# Designing a minibinder for a putative alkaline shock protein

The surface this binder covers is an exposed strand edge and the helix beside it, on a putative alkaline shock protein from unclassified Candidatus Arthromitus. All structures and outcomes here come from computation, not from experiment.

Target sequence, possibly one domain of the protein: MLHVKTSSGNVYYSEELIKNIVTLATMECNAVVGLANRNFREDNNNLSSGVKINLTEDKSKLNIHVFVIIKYGIKISIIANDIIHLIKDSIERFLELYINSIVVNVRGIRYEN

Starting binder, 63 residues: GSLSYEGEDFAWEVIPSEGYYLLDLRATLLDDPNNEVTLTQIIPKEAEEAIDEIIEAFIEDFQ

The binder's fourth strand pairs with target residues Ile102 to Val106, and its helix meets the target near Ser77. Each round mutates the best design so far, called the baseline. Mutations always refer to the binder.

## Round 1: L29M

What happens when loop residue Leu29 becomes methionine?

Result: A large predicted gain, and L29M enters the baseline. Leucine only grazes the target's Asn81 and Ile84, whereas methionine rests against both and Ala80. Its longer, flexible side chain probably reaches the helix more easily. Binder Asp61 also gains packing against target Ser77.

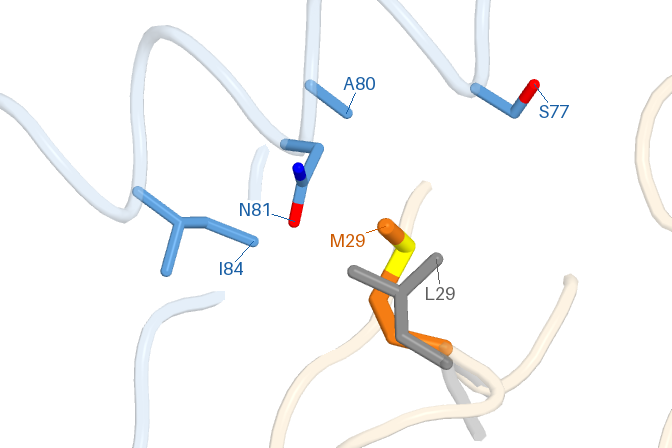
L29M beside target Ser77, Ala80, Asn81 and Ile84, with the old side chain gray, the new one orange and target residues blue. The close-ups each come from a single predicted structure, whose polar contacts are dashed; the description keeps to bonds found in a majority of the models.

## Round 2: N35S and F62Y

How does the binder fare with serine at loop position 35 and tyrosine at helix position 62?

Result: The modelled interface deteriorates sharply. Ser35 keeps the hydrogen bond to the target's Ile102 backbone but trades packing on Ile84 for Ile102. Phe62 lies against target Ile76 and Ser77, while tyrosine merely brushes Ser77. Binder Asp61 also loses contacts with Ser77. New polar contacts elsewhere do not compensate, and either mutation could be responsible.

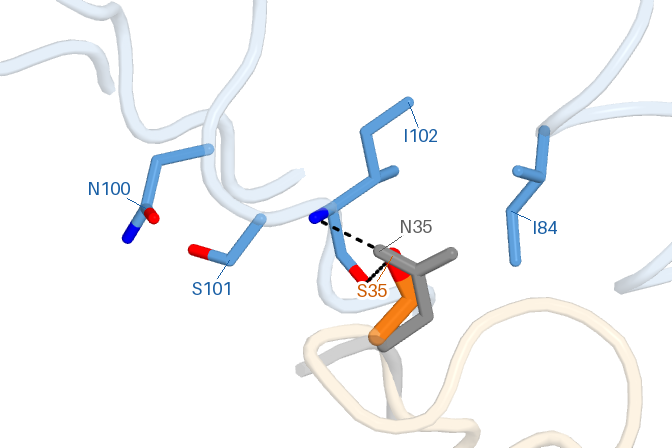
N35S with target Ile84, Asn100, Ser101 and Ile102.

## Round 3: T38Y and L39E

What do tyrosine and glutamate do in the pairing strand?

Result: A large predicted loss. Thr38 normally makes backbone hydrogen bonds with target Val104 and Val106 and another hydrogen bond to Asn105, while Leu39 leans on Val106. The variant has no reliable placement. A charge against hydrophobic Val106 is a plausible cause, though the mutations are not separated.

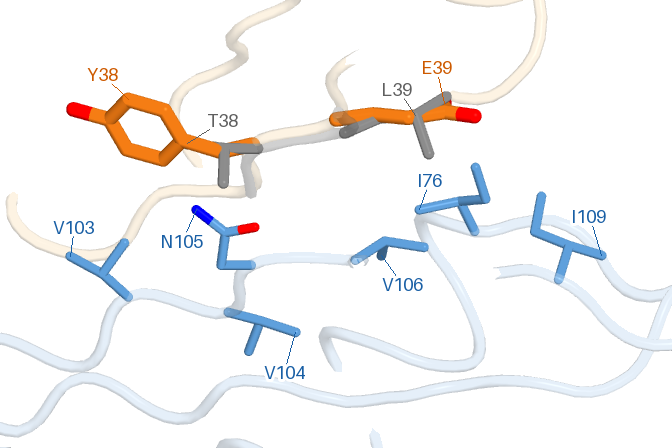
T38Y and L39E with target Ile76, Val103 to Val106, and Ile109.

## Round 4: T38V

Does it matter if a methyl replaces the hydroxyl of Thr38?

Result: The binder is less likely to bind, by the model. Valine preserves the backbone pairing but only packs against target Asn105, where threonine forms a hydrogen bond. Their shapes are similar, so the hydroxyl appears to matter.

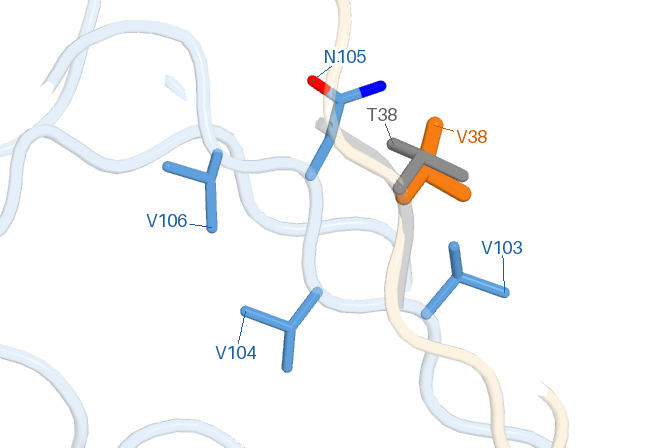
T38V opposite target Val103, Val104, Asn105 and Val106.

## Round 5: V37I and F58N

What follows from isoleucine at strand position 37 and asparagine at helix position 58?

Result: The modelled interface deteriorates greatly, with no dependable pose. In the baseline, Val37 touches target Ala80, and Phe58 has no lasting target contact. Isoleucine may crowd the interface, or losing phenylalanine may weaken the binder's core.

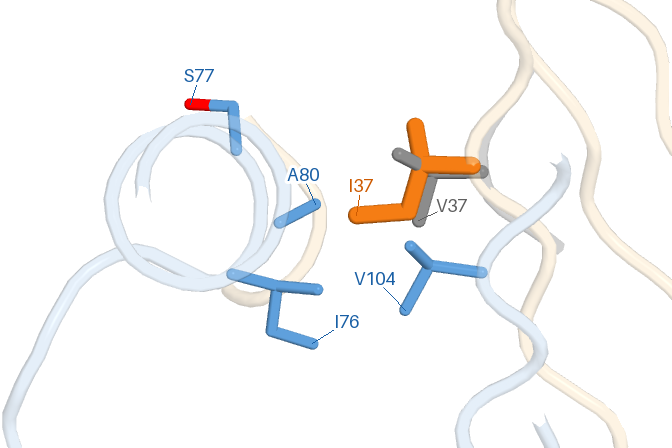
V37I near target Ile76, Ser77, Ala80 and Val104.

## Round 6: T38Y and F62N

How does Tyr38 fare alongside asparagine at helix position 62?

Result: The predicted loss is large. Tyr38 retains the backbone pairing and lies against target Val103 and Asn105, but gives up the hydrogen bond to Asn105. Asn62 hardly reaches target Ser77 and loses phenylalanine's contact with Ile76, though binder Leu39 now touches that residue. Both mutations may contribute.

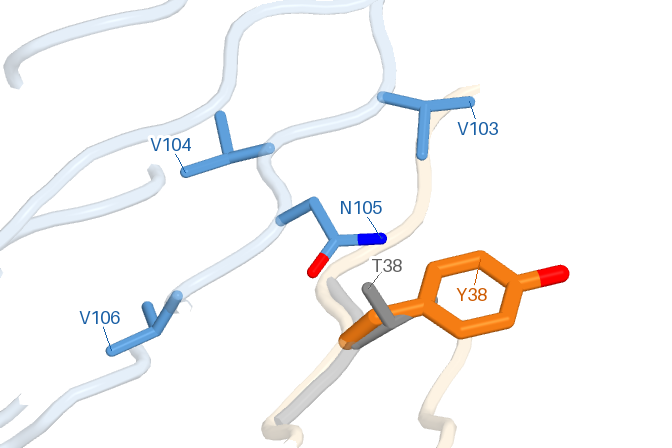
T38Y across from target Val103 to Val106.

## Round 7: T38D and L39E

What about two acidic side chains in the pairing strand?

Result: The design is far less likely to bind, by the model. No trustworthy pose emerges to replace the baseline's contacts with target Val104 to Val106. Both variants containing Glu39 lose their pose, whereas Tyr38 keeps one in round 6, which casts suspicion on the glutamate.

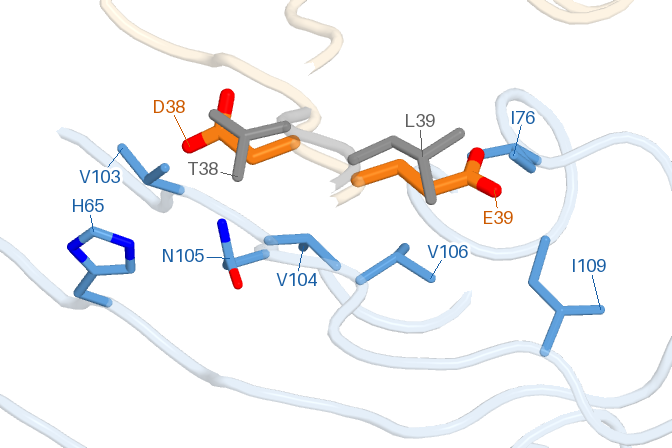
T38D and L39E overlaid on the baseline's pose, with target His65, Ile76, Val103 to Val106, and Ile109.

## Round 8: T38I

What changes with isoleucine at strand position 38?

Result: A predicted loss. The backbone pairing survives, and isoleucine packs against target Val103 and Asn105. The hydrogen bond to Asn105 disappears, however, and binder Met29 and Asp61 lose some packing. As with valine, a nonpolar contact seems a poor substitute for the hydroxyl.

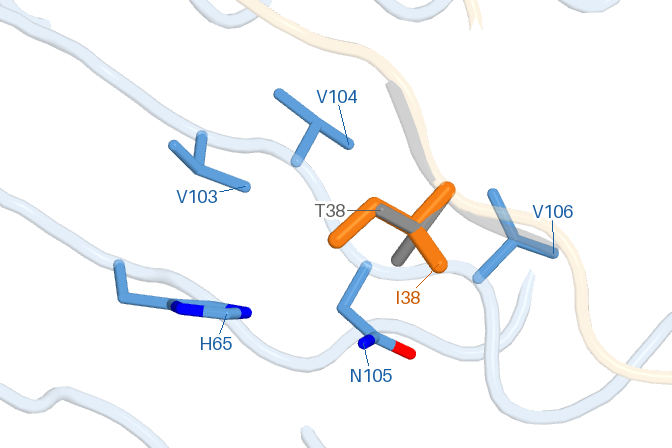
T38I with target His65 and Val103 to Val106.

## Round 9: N35L and D61S

What is the effect of leucine at loop position 35 with serine at helix position 61?

Result: The modelled interface deteriorates severely, and the binder's placement becomes uncertain. In the baseline, Asn35 contacts target Ile84 and Ile102, while Asp61 hydrogen bonds to Ser77 and the backbone of Ile76 and Ser77. This round cannot tell the two mutations apart.

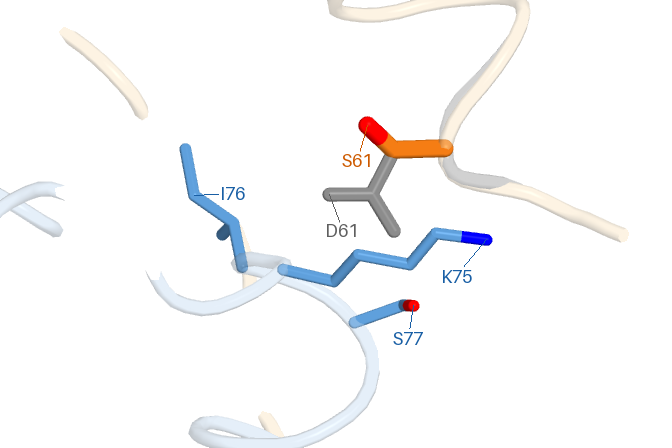
D61S overlaid on the baseline's pose, beside target Lys75, Ile76 and Ser77.

## Round 10: N34H

What happens when loop residue Asn34 becomes histidine?

Result: The prediction is essentially unchanged, and the baseline stays. Histidine still touches target Ser101 but drops the hydrogen bond to the Asn100 backbone. Binder Leu22 and Ile42 gain contact with target Phe40. The lost bond seems dispensable, or is offset.

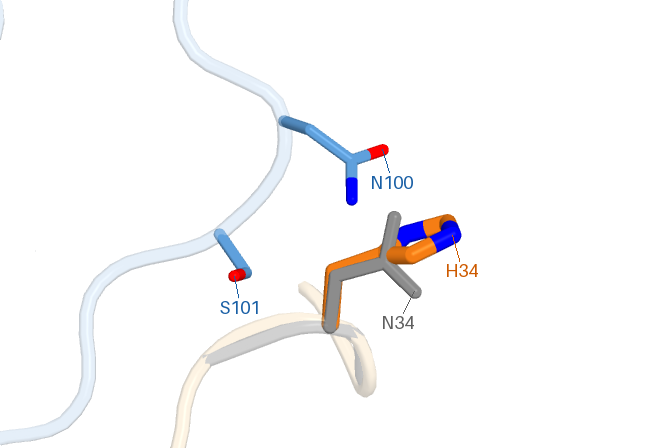
N34H beside target Asn100 and Ser101.

## Round 11: D31N and L39F

How do an amide at loop position 31 and an aromatic ring at strand position 39 fare?

Result: The binder is less likely to bind, by the model. Asn31 hydrogen bonds to target Asn81, which aspartate only skims. Phe39 keeps leucine's contact with target Val106 and adds Ile109. These added contacts do not explain the loss.

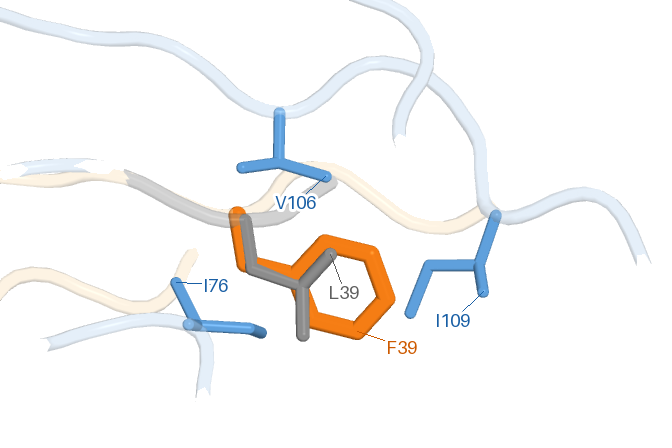
L39F among target Ile76, Val106 and Ile109.

## Round 12: D61S

What does serine at helix position 61 do alone?

Result: A large predicted loss, with no reliable pose. Asp61 packs against target Lys75 and hydrogen bonds at Ile76 and Ser77, where the target helix begins. Carboxylates suit the exposed backbone NH groups of a helix's first turn, and shorter, neutral serine probably cannot fill that role. This mutation would suffice to explain round 9.

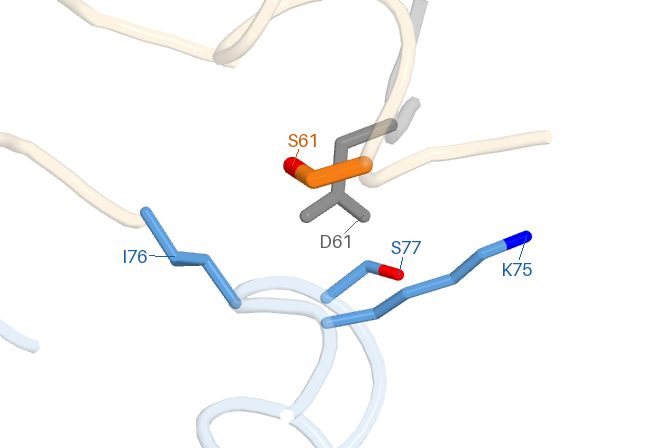
D61S with target Lys75, Ile76 and Ser77.

## Round 13: D31N and N34D

What if the loop's aspartate and asparagine trade places?

Result: The modelled interface deteriorates markedly, leaving no credible pose. Asn31 retains a pose in round 11, so suspicion falls on Asp34 or the combination. Unlike asparagine, aspartate cannot donate a side-chain hydrogen bond to the target's Asn100 backbone. Since histidine manages without that bond, the negative charge is the likelier problem.

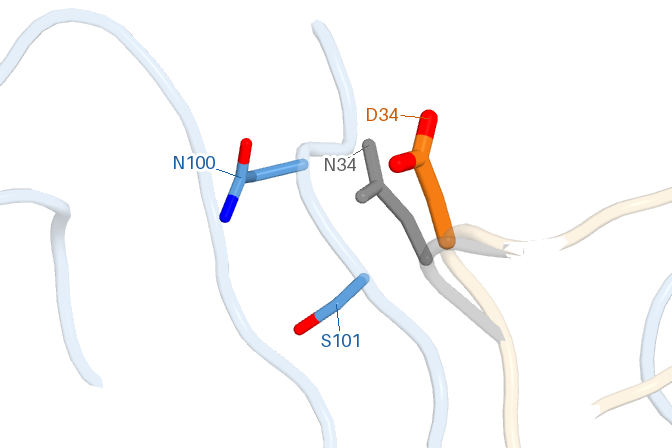
N34D next to target Asn100 and Ser101.

## Round 14: N35I

How does isoleucine alone behave at loop position 35?

Result: The design is much less likely to bind, by the model, and finds no dependable placement. Asn35 both rests on target Ile84 and hydrogen bonds to the Ile102 backbone. A branched, nonpolar side chain cannot supply such a bond and may also distort the loop.

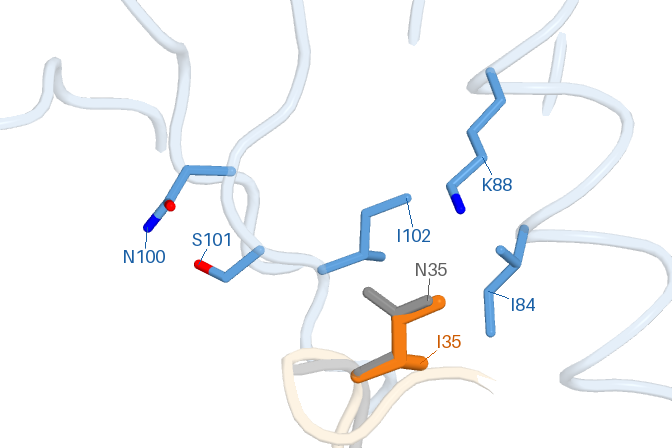
N35I near target Ile84, Lys88 and Asn100 to Ile102.

## Round 15: D31E

What comes of lengthening loop residue Asp31 by one carbon?

Result: The modelled interface improves, and D31E joins the baseline. Aspartate scarcely reaches target Asn81 and His85, while glutamate hydrogen bonds to His85. The extra reach probably helps.

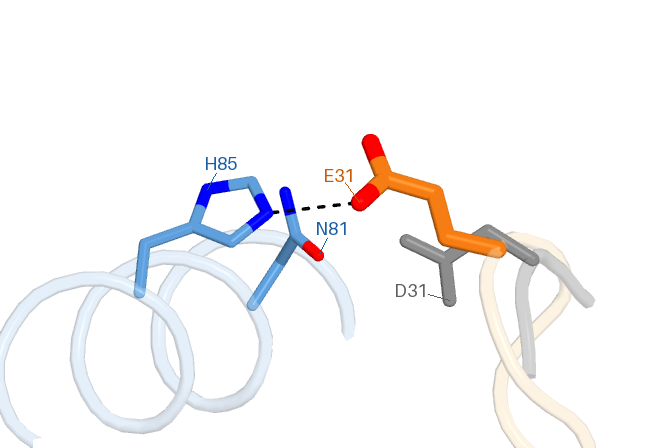
D31E with target Asn81 and His85.

## Round 16: D9N and L30K

What is the effect of asparagine and lysine at these two loop positions?

Result: A predicted gain, so both mutations are kept. Neither position holds a steady target contact before or after, so contacts offer no explanation. An effect on the binder's own charge or loop shape is possible.

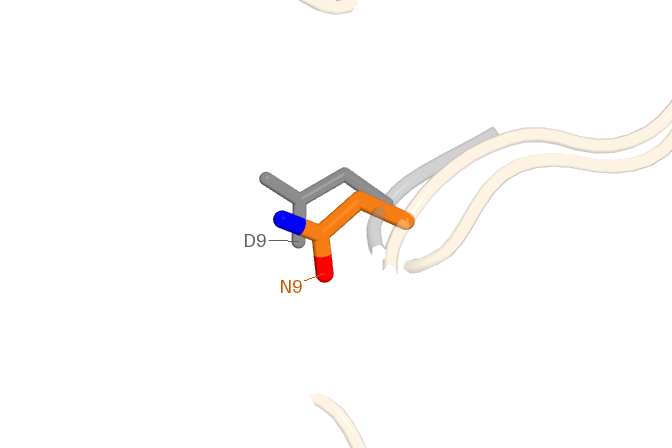
D9N, with no target residue close enough to draw.

## Round 17: A47D and I59K

What do charged residues do at loop position 47 and helix position 59?

Result: The design is more likely to bind, by the model, and both mutations are kept. Neither site consistently touches the target, before or after. Elsewhere, binder Leu22 and Thr40 gain packing on target Phe40, and Asn35 on Ile102. The binder's Glu31, Asn34 and Val37 lose contacts with His85, Ser101 and Ala80, respectively. The benefit appears indirect and cannot be assigned to either mutation.

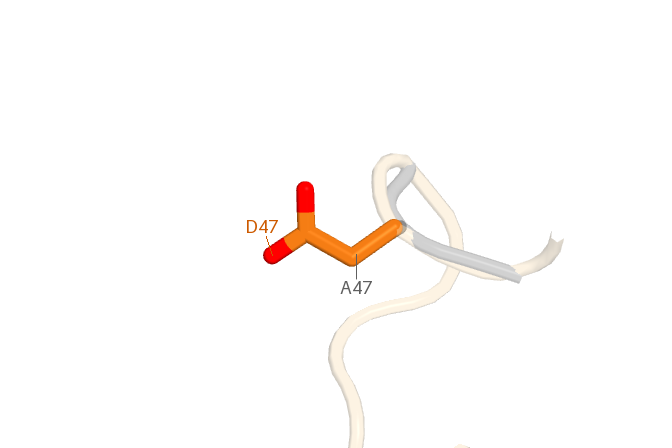
A47D, with no target residue near enough to show.

## The final design

The best design overall carries D9N, L29M, L30K, D31E, A47D and I59K. It shows a large predicted gain over the start, and its interface is modelled with confidence.

Final sequence: GSLSYEGENFAWEVIPSEGYYLLDLRATMKEDPNNEVTLTQIIPKEDEEAIDEIIEAFKEDFQ

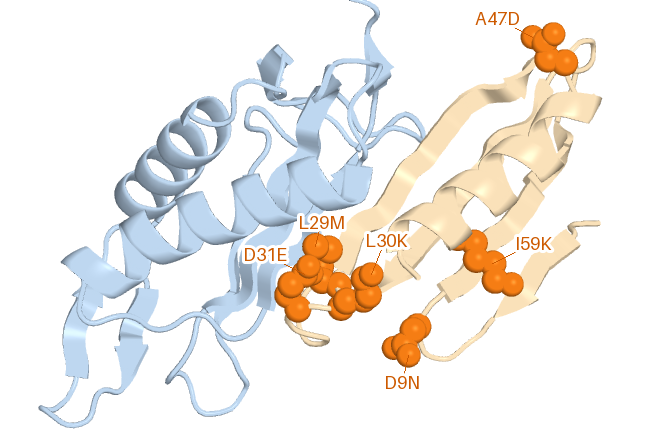
The whole final complex, with the target pale blue, the binder pale orange and side chains that differ from the start as orange spheres.

## What this target wants from a binder

The predictions favor a strand whose Glu36, Thr38 and Thr40 pair with the backbone of target Ile102, Val104 and Val106. Position 38 does best with threonine, which can hydrogen bond to target Asn105, and position 39 with leucine against Ile76 and Val106.

Along the target helix, they favor Asp61 at its first turn, with Phe62 beside it, and Met29 against Ala80, Asn81 and Ile84. Asn35 links target Ile84 to the Ile102 backbone. Glutamate is preferred to aspartate at 31, although its bond to His85 does not persist. At the margins, binder Leu22, Thr40 and Ile42 cover target Phe40, while Asp24 and Asp32 form salt bridges with target Arg41 and Lys88.

The predictions argue most directly against serine at 61, isoleucine at 35, and valine or isoleucine at 38. Negative charge at 34 or 39 and replacements for Phe62 also look unfavorable, though these appear only in paired mutations.